The target is a rubrerythrin family protein from a Candidatus Lokiarchaeota archaeon, possibly a single domain of it.

Target sequence: MSVVIENLKEALNGESNAKRKYELYAEKAMEENHPEIAHLFKAVSFAESIHIKNHTRALSLLIDSEANLDEFVHVDEVALREKIGDTVSNLEDAIEGETYETKQMYKQFEKNAKSLGNEVAELSFSLARDAEEVHADLFSTYSKHLTKGKSIAKRKIYVCKICGNVEFEEPPENCPVCDHSKTFFEEIDTPN

Starting nanobody, numbered sequentially along the chain: EVQLVESGGGLVQPGGSLRLSCTTSTSISTFNIIGWYRQAPGKQRELVASITSSGRLNYADSMKGRFTISRDNARNTVFLEMNNLTTEDTAVYYCNAKYLSPGFTVTNYWGQGTQVTVSS

Predicted complex (target, then binder):
Amino acid sequence: MSVVIENLKEALNGESNAKRKYELYAEKAMEENHPEIAHLFKAVSFAESIHIKNHTRALSLLIDSEANLDEFVHVDEVALREKIGDTVSNLEDAIEGETYETKQMYKQFEKNAKSLGNEVAELSFSLARDAEEVHADLFSTYSKHLTKGKSIAKRKIYVCKICGNVEFEEPPENCPVCDHSKTFFEEIDTPN
Amino acid sequence: EVQLVESGGGLVQPGGSLRLSCTTSTSISTFNIIGWYRQAPGKQRELVASITSSGRLNYADSMKGRFTISRDNARNTVFLEMNNLTTEDTAVYYCNAKYLSPGFTVTNYWGQGTQVTVSS
């Protein structure tokens, strides 16, 4: 079994857990009257679904069949809910996770795919890696505002459907991560 | 049609330096990854260095500290600065660009290559 298959399965499990975790963090942020932070969590959760889509396609091509995520992705809802803290601590957790993904996990997975000539997986990991760096920066900015008691501006949030990059207010003509047209940005509705 | 044109190869003594250039016929930022591969006689082609559309750099472990990749978006050019060259660096150096379509299809573009020869 190729190490790239193992890397894709590990990434899919991690992204699926992160997606659900950020949905729960958004709920907690709303309960704590932090709607702008909840909005960011919702947007990044959507971005994780883009990474899941890309990794699933890369895996399906590599195994020459439709990947069945139920066989290796395990999202433990009870365990996730038990670990939810206050919004300050949830932001810190999100920063740590996105930073690990950018600096360690995806760096290694991209290297493996490149050395083995699996270009679809290489690009799937590369795009996720660059998008996760943006996510970490945004979470860090919001965390600093929250901990210093500064208000967080209400903003439109857009996510690139190709790579998962996050932009505020007006997406640029081309995505700075993947360079695709601004028409691939989707606006993420504020949470209820 | 996308075209990649390399230049800057040649003969150099051990310890010397070269700068390779790759000019693209389209905007260089269009490519998700652009960079340099090399192939020595009798060996498989290997990555040297690459840069993503976002500007993130990647180096093969054996090239770190001696080679530097950079790009100039205004001139649609990617550069490879090669320092402290040894005979093991003798190879044909190829520019490569990877484009990922919205439909998740990868297209590779290759230049014709430029010869680098390190010999005393």
């Amino acid at each position: 079994m190729s190490v790239v298959i193992e890397n894709l399965k590990e990434a899919l499990n991690g992204e699926s857990n992160a997606k659900r975790k950020y949905e729960l963090y958004a709920e907690k942020a709303m309960e704590e009257n932090h709607p702008e932070i909840a909005h960011l969590f919702k947007a990044v959760s959507f971005a994780e679904s883009i990474h899941i889509k890309n990794h699933t396609r890369a895996l399906s091509l590599l195994i020459d069949s439709e990947a069945n995520l139920d066989e290796f992705v395990h999202v433990d809802e009870v365990a996730l809910r038990e670990k939810i803290g206050d919004t300050v601590s949830n932001l810190e957790d999100a920063i740590e996770g996105e930073t690990y993904e950018t600096k360690q996990m995806y760096k290694q997975f991209e290297k493996n795919a490149k050395s083995l000539g699996n270009e679809v997986a290489e690009l799937s990991f590369s795009l996720a890696r660059d998008a996760e760096e943006v996510h970490a920066d945004l979470f860090s900015t919001y965390s600093k505002h929250l901990t210093k008691g500064k208000s967080i501006a209400k903003r439109k949030i857009y996510v690139c459907k190709i790579c998962g990059n996050v932009e505020f207010e007006e997406p640029p003509e081309n995505c700075p991560v993947c360079d695709h047209s601004k028409t691939f940005f989707e606006e993420i509705d504020t949470p209820n | 049609e996308v075209q990649l044109v390399e230049s800057g190869g040649g003969l150099v003594q051990p310890g010397g330096s070269l700068r390779l250039s790759c000019t693209t016929s389209t905007s260089i930022s269009t490519f998700n990854i652009i960079g340099w591969y090399r192939q020595a006689p009798g060996k498989q082609r290997e990555l040297v260095a690459s840069i993503t559309s976002s500007g993130r750099l990647n180096y093969a472990d054996s090239m770190k500290g001696r080679f530097t990749i950079s790009r100039d978006n205004a001139r649609n050019t990617v550069f490879l600065e090669m320092n402290n060259l040894t005979t093991e660096d003798t190879a044909v150096y190829y520019c490569n660009a990877k484009y990922l379509s919205p439909g998740f299809t990868v297209t590779n573009y290759w230049g014709q290559g430029t010869q680098v020869t390190v010999s005393s």

Every structure and binding effect here comes from computation, and none has been measured.

## Round 1: T52G and S54G

In the binder's CDR2, Thr52 brushes the target's Ser126 and Asp130, while Ser54 hydrogen-bonds to Asp130. How does replacing both with glycine alter the interaction?

Prediction: It is greatly diminished. No reliable bound structure emerges. Two glycines remove both hydroxyls and probably loosen the loop, though neither replacement can be blamed alone.

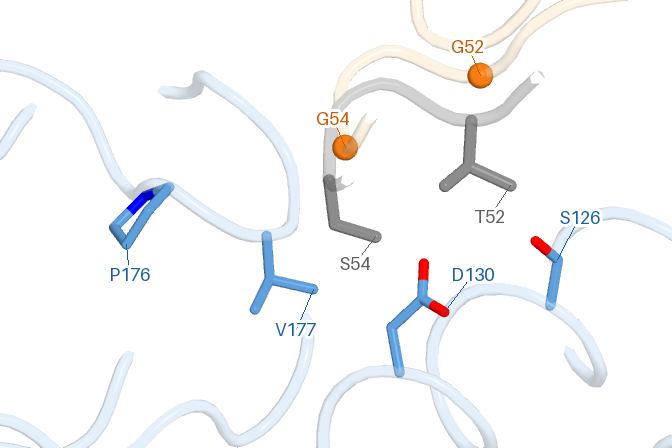
T52G and S54G near target Ser126, Asp130 and Val177, with old side chains gray, new ones orange and target residues blue. These views use one predicted model apiece and draw its polar contacts as dashes; the description keeps to bonds found in a majority of the models.

## Round 2: R56E

Arg56 in CDR2 forms salt bridges with the target's Glu110 and Asp130, hydrogen-bonds to Ser126 and lies against the like-charged Arg129. Would glutamate hold the target more firmly?

Prediction: No, far less firmly. The complex cannot be placed with confidence. Reversing the charge likely turns two attractions into repulsions, outweighing any benefit from Arg129.

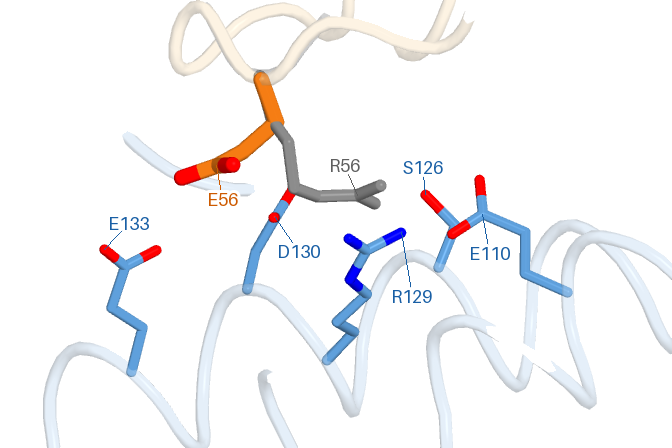
R56E overlaid on the earlier pose, with target Glu110, Ser126, Arg129 and Asp130.

## Round 3: S101W

Ser101 in CDR3 makes only glancing contact with the target's His180. Is the S101W variant a stronger binder than the running best?

Prediction: No, weaker. Its binding position is uncertain, but the large indole may be hard to accommodate in this stretch of loop.

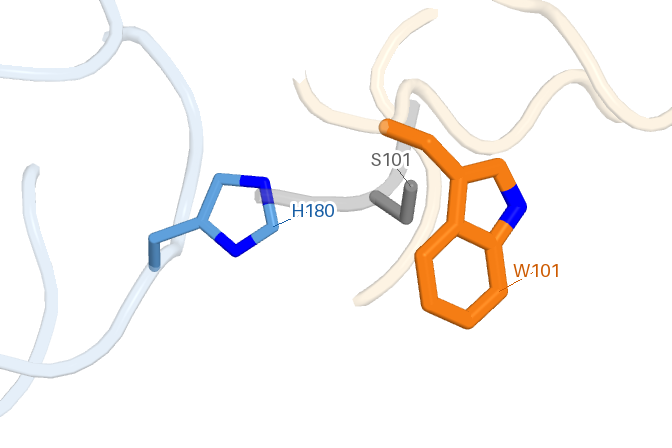
S101W overlaid on the earlier pose, beside target His180.

## Round 4: S54A

The binder's Ser54 offers its hydroxyl to the target's Asp130. Does alanine leave binding increased, decreased or unchanged?

Prediction: Greatly increased. Ala54 rests against Asp130, although binder Lys98 loses its salt bridge to target Glu119. A methyl group may fill this spot without the cost of stripping water from a hydroxyl. S54A joins the running best.

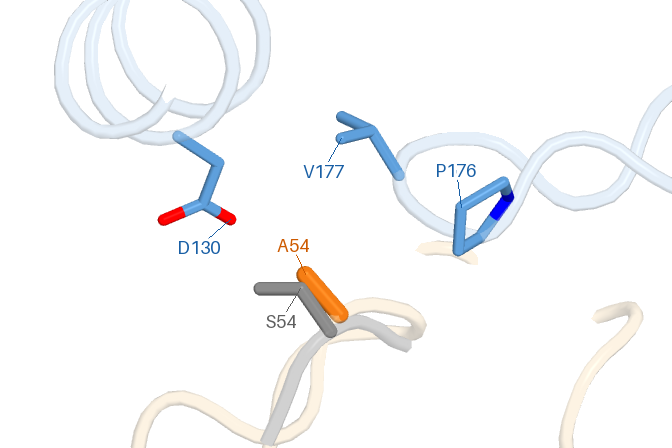
S54A among target Asp130, Pro176 and Val177.

## Round 5: S101R

Back in CDR3, Ser101 grazes the target's His180. Is binding preserved with arginine there?

Prediction: No, it is sharply reduced. Arg101 gains no real contact, and its neighbor Tyr99 loses hold of His180. Together with the tryptophan result, this suggests that large side chains at 101 disturb the loop.

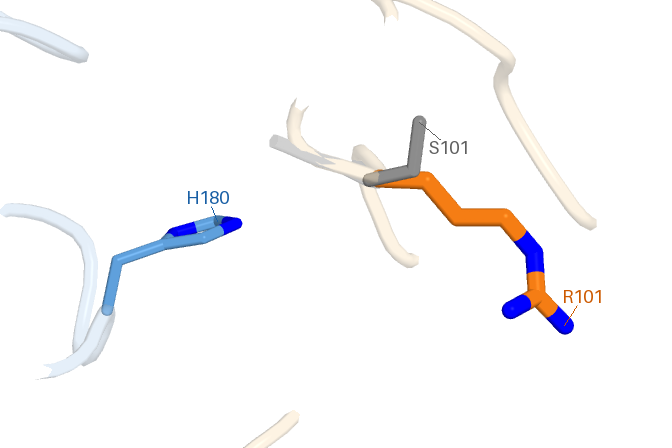
S101R next to target His180.

## Round 6: I33V and F104L

Ile33 in CDR1 sits against the target's Glu122 and Leu123, and Phe104 in CDR3 against Asn54, Arg57 and Val120. How does shrinking them to valine and leucine alter the interaction?

Prediction: It is greatly diminished, with no trustworthy bound arrangement. Smaller side chains may leave gaps against the target's helices, but the two effects cannot be separated.

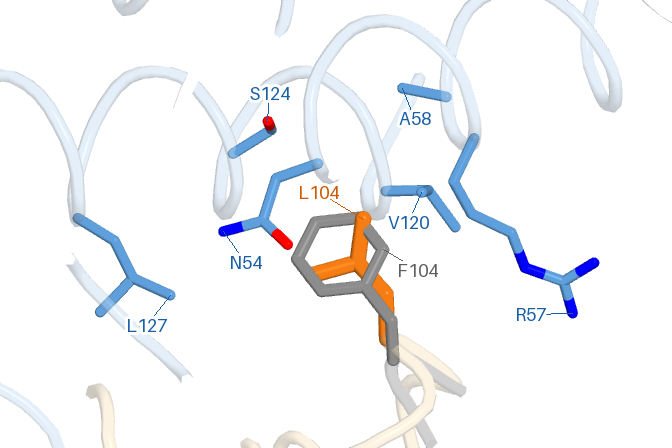
F104L facing target Asn54, Arg57, Val120 and Ser124.

## Round 7: P102F

Pro102 in CDR3 nestles against the target's His180 and Phe184. Would phenylalanine give a firmer grip?

Prediction: No, a much looser one. Phe102 reaches Ile162 and Phe184 but leaves His180, as does binder Tyr99. Proline's rigid ring probably shapes the loop in a way that extra hydrophobic surface cannot replace.

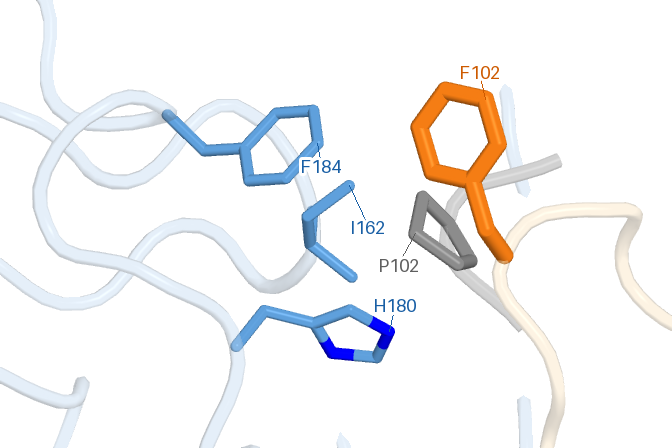
P102F with target Ile162, His180 and Phe184.

## Round 8: S29K and V106F

Ser29 in CDR1 hydrogen-bonds to the target's Asp179, and Val106 in CDR3 contacts Glu119, Val120 and Leu123. Is the variant with lysine at 29 and phenylalanine at 106 stronger than the running best?

Prediction: No, about equivalent. Lys29 forms a salt bridge with Asp179, and Phe106 touches Arg57, Val120, Leu123 and Ser124. Meanwhile, binder Phe104 loses target Asn54 and Val120, so gains and losses may cancel. Neither replacement is kept.

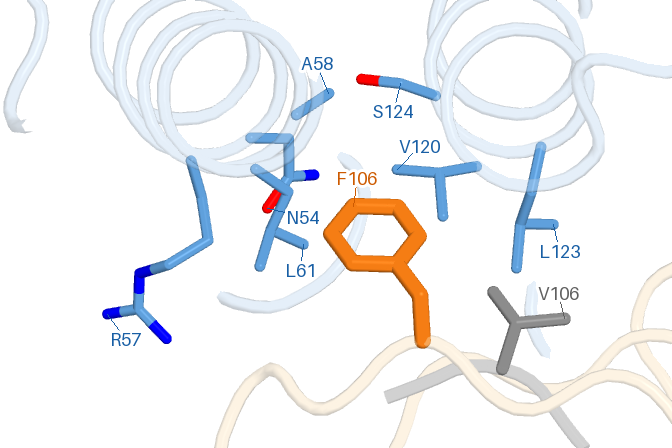
V106F near target Arg57, Val120, Leu123 and Ser124.

## Round 9: Y99R

Tyr99 in CDR3 leans on the target's His180. Does arginine make binding increase, decrease or stay the same?

Prediction: It decreases. Arg99 finds no lasting contact with the target. A flat aromatic ring seems a better partner for this histidine than a flexible, charged chain.

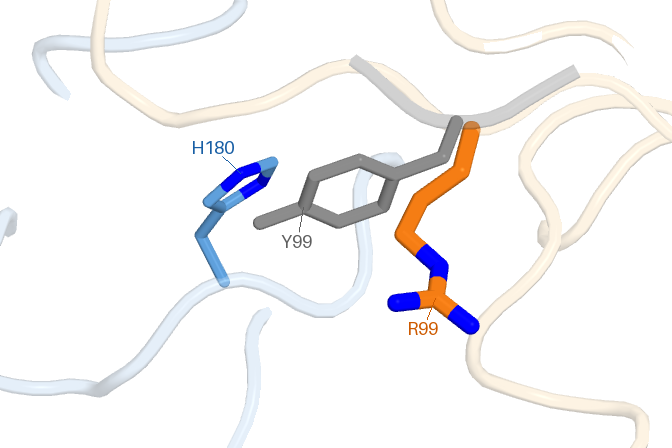
Y99R beside target His180.

## Round 10: T30I and G103E

Thr30 in CDR1 hydrogen-bonds to the target's Asp179, while Gly103 in CDR3 has no steady contact. Is binding preserved with isoleucine at 30 and glutamate at 103?

Prediction: Preserved and improved. Ile30 only skims Asp179 and Glu103 only skims target Arg57, but binder Leu100 gains contact with target Leu123 and Leu127. The benefit may be indirect, through better seating of CDR3, and cannot be assigned to either replacement. Both join the running best.

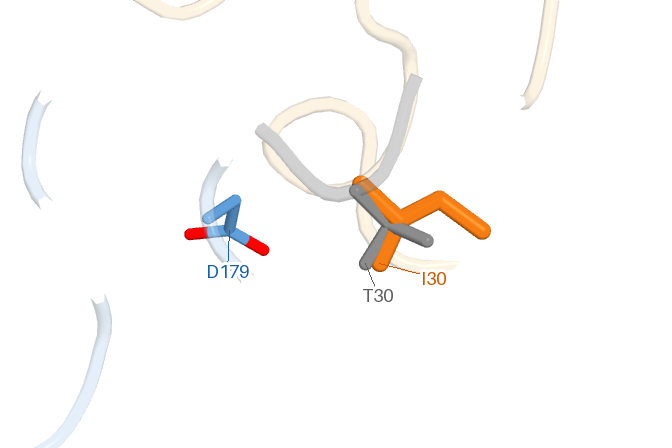
T30I near target Asp179.

## Round 11: T52L

In the running best, Thr52 of CDR2 hydrogen-bonds to the target's Asp130. How does leucine alter the interaction?

Prediction: It is greatly diminished. Leu52 makes only faint contact with Glu110, Ser126 and Asp130. A larger, greasy side chain cannot supply the hydrogen bond and likely suits this polar patch poorly.

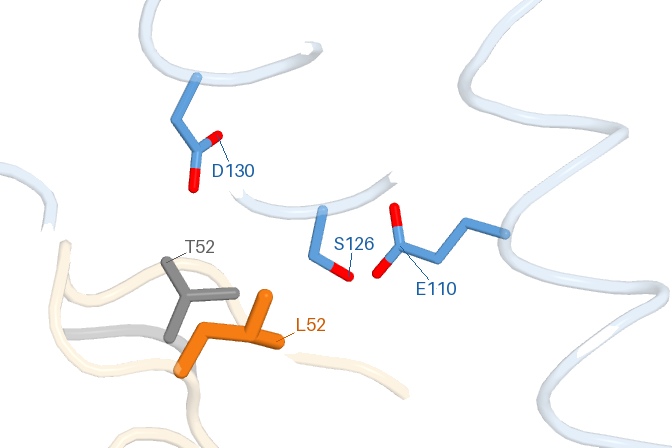
T52L with target Glu110, Ser126 and Asp130.

## Round 12: V106L

The binder's Val106 lies against the target's Glu119, Val120 and Leu123. Would leucine hold on more firmly?

Prediction: No, far less firmly. Leu106 touches the same three residues, while binder Leu100 loses target Leu127 and binder Asn108 loses its packing against Glu119. The contacts do not fully explain so large a drop, and size alone seems unlikely, since phenylalanine was tolerated alongside S29K.

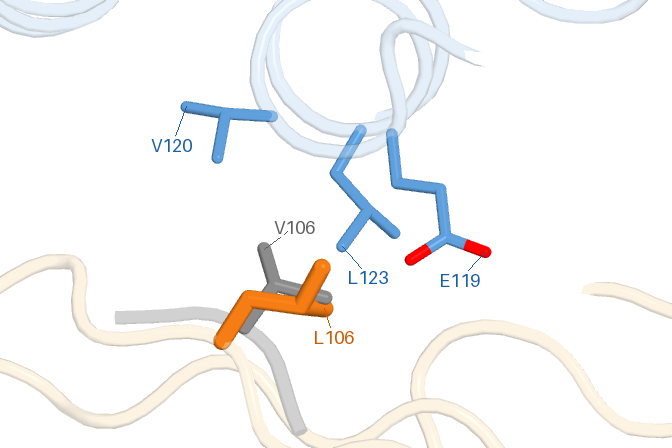
V106L against target Glu119, Val120 and Leu123.

## Round 13: N32L

Asn32 in CDR1 hydrogen-bonds to the backbone of the target's Cys178. Does N32L make a stronger binder than the running best?

Prediction: No, a weaker one. Leu32 meets target Leu123 and Leu127, but the bond to Cys178 is gone, as is the one from binder Ser53 to the backbone of target Val177. These polar anchors appear to be worth more than the new hydrophobic contact.

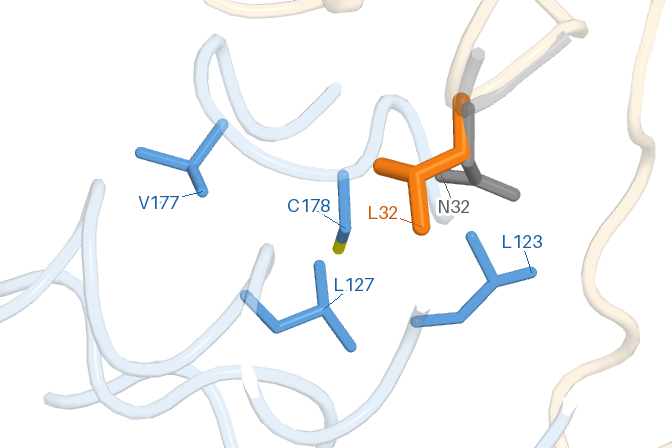
N32L between target Leu123, Leu127, Val177 and Cys178.

## Round 14: R56I

The binder's Arg56 bridges the target's Glu110 and Asp130 and also contacts Ser126 and Arg129. With isoleucine there, is binding increased, decreased or unchanged?

Prediction: Greatly decreased, and no dependable complex is found. Neutral and negative replacements both fare badly, which suggests that arginine's long reach and positive charge matter.

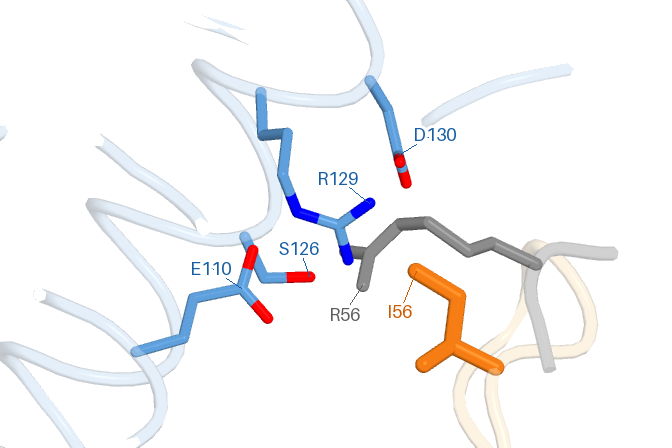
R56I among target Glu110, Ser126, Arg129 and Asp130.

## Round 15: A54I

Ala54 in CDR2 rests on the target's Asp130. Is binding preserved with isoleucine?

Prediction: No, it falls steeply. Ile54 touches both Asp130 and Val177, but binder Asn32 and Thr52 lose their hydrogen bonds to target Cys178 and Asp130. The site seems to have room for a methyl group, while a branched chain displaces its neighbors.

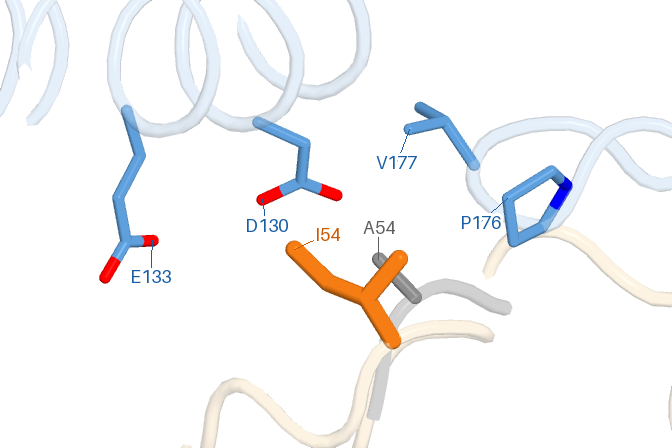
A54I with target Asp130, Pro176 and Val177.

## Round 16: Y99P

The ring of binder Tyr99 contacts the target's His180. How does proline alter the interaction?

Prediction: It is greatly diminished, leaving the bound position unresolved. Like arginine, proline removes the aromatic ring, and it may also distort the CDR3 backbone.

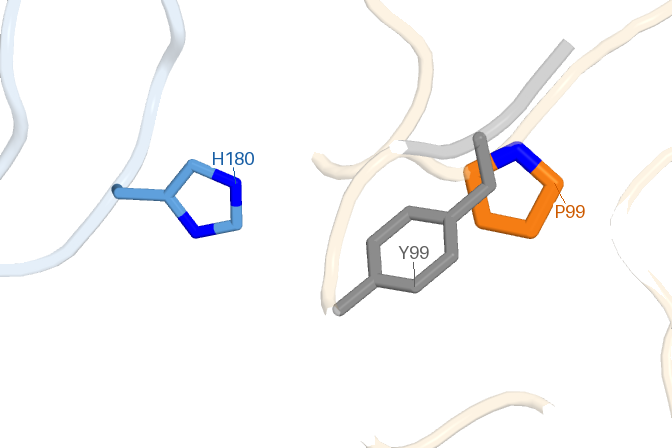
Y99P overlaid on the earlier pose, near target His180.

## Round 17: N58D

Asn58 in CDR2 just reaches the target's Lys114. Would aspartate hold the target more firmly?

Prediction: Yes, more firmly. Asp58 forms a salt bridge with target Arg129, which apparently outweighs the nearby negative charge of Glu110. Binder Ala54 also gains packing and a backbone hydrogen bond with target Val177, and binder Lys98 pairs with target Glu122. N58D joins the running best.

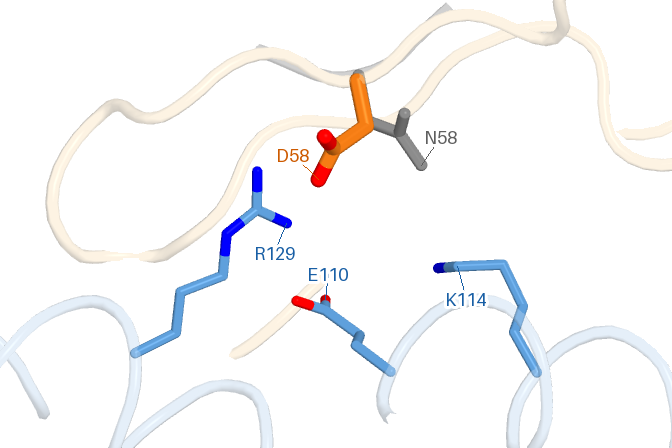
N58D near target Glu110, Lys114 and Arg129.

## Round 18: I33W

Ile33 in CDR1 fits against the target's Glu122 and Leu123. Is the tryptophan variant stronger than the running best?

Prediction: No, weaker. Trp33 contacts Lys114 instead, and binder Ser53 and Ala54 lose their hydrogen bonds to target Val177. The indole is probably too big for isoleucine's place and shifts CDR2.

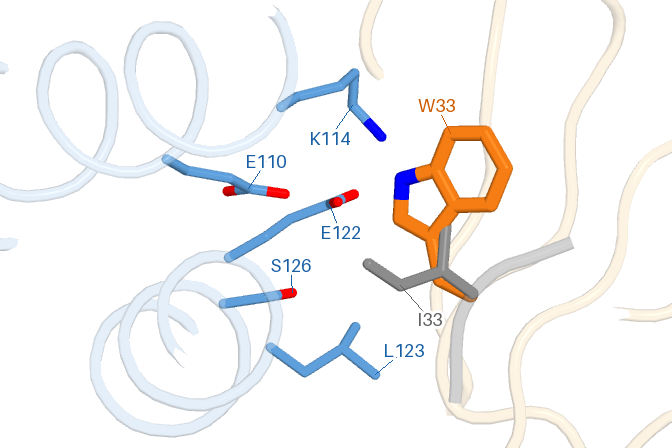
I33W with target Lys114, Glu122 and Leu123.

## What the target wants

The best design carries T30I, S54A, N58D and G103E, and is predicted to bind far better than the start, with a confidently modelled interface.

Final sequence: EVQLVESGGGLVQPGGSLRLSCTTSTSISIFNIIGWYRQAPGKQRELVASITSAGRLDYADSMKGRFTISRDNARNTVFLEMNNLTTEDTAVYYCNAKYLSPEFTVTNYWGQGTQVTVSS

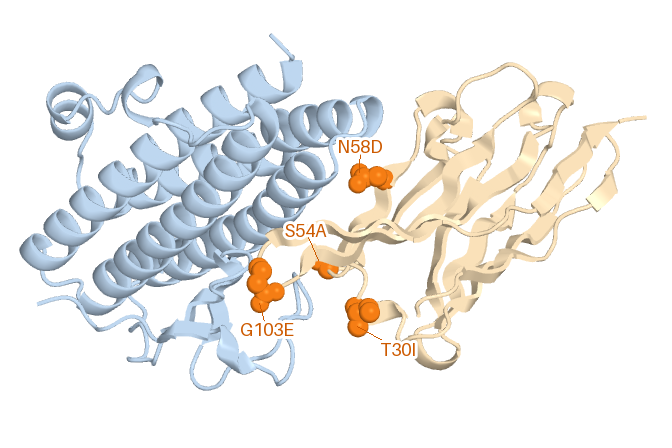
The final complex, with the target pale blue, the binder pale orange and side chains that differ from the start as orange spheres.

In CDR2, the predictions favor matching a mixed patch of charges: Arg56 for the target's Glu110 and Asp130, Asp58 for its Arg129, and a small hydrogen-bonding Thr52 for Asp130. Binder position 54 does best with alanine. Next to it, binder Ser53 and the CDR1 residue Asn32 anchor the target backbone at Val177 and Cys178.

In CDR3, they favor aromatic Tyr99, small Ser101 and rigid Pro102 around the target's His180. Hydrophobic Leu100, Phe104 and Val106, with Ile33 from CDR1, cover the target's helical surface around Val120 and Leu123, although Leu100 is never varied and Phe104 changes only in a pair. Ile30 and Glu103 are likewise supported only together.

The predictions argue against removing the charge at binder position 56, putting glycines at both 52 and 54, adding bulk at 33, 52, 54, 101 or 102, and using leucine at 106. Above all, they discourage trading a well-placed hydrogen bond at 32 or 52 for more hydrophobic surface.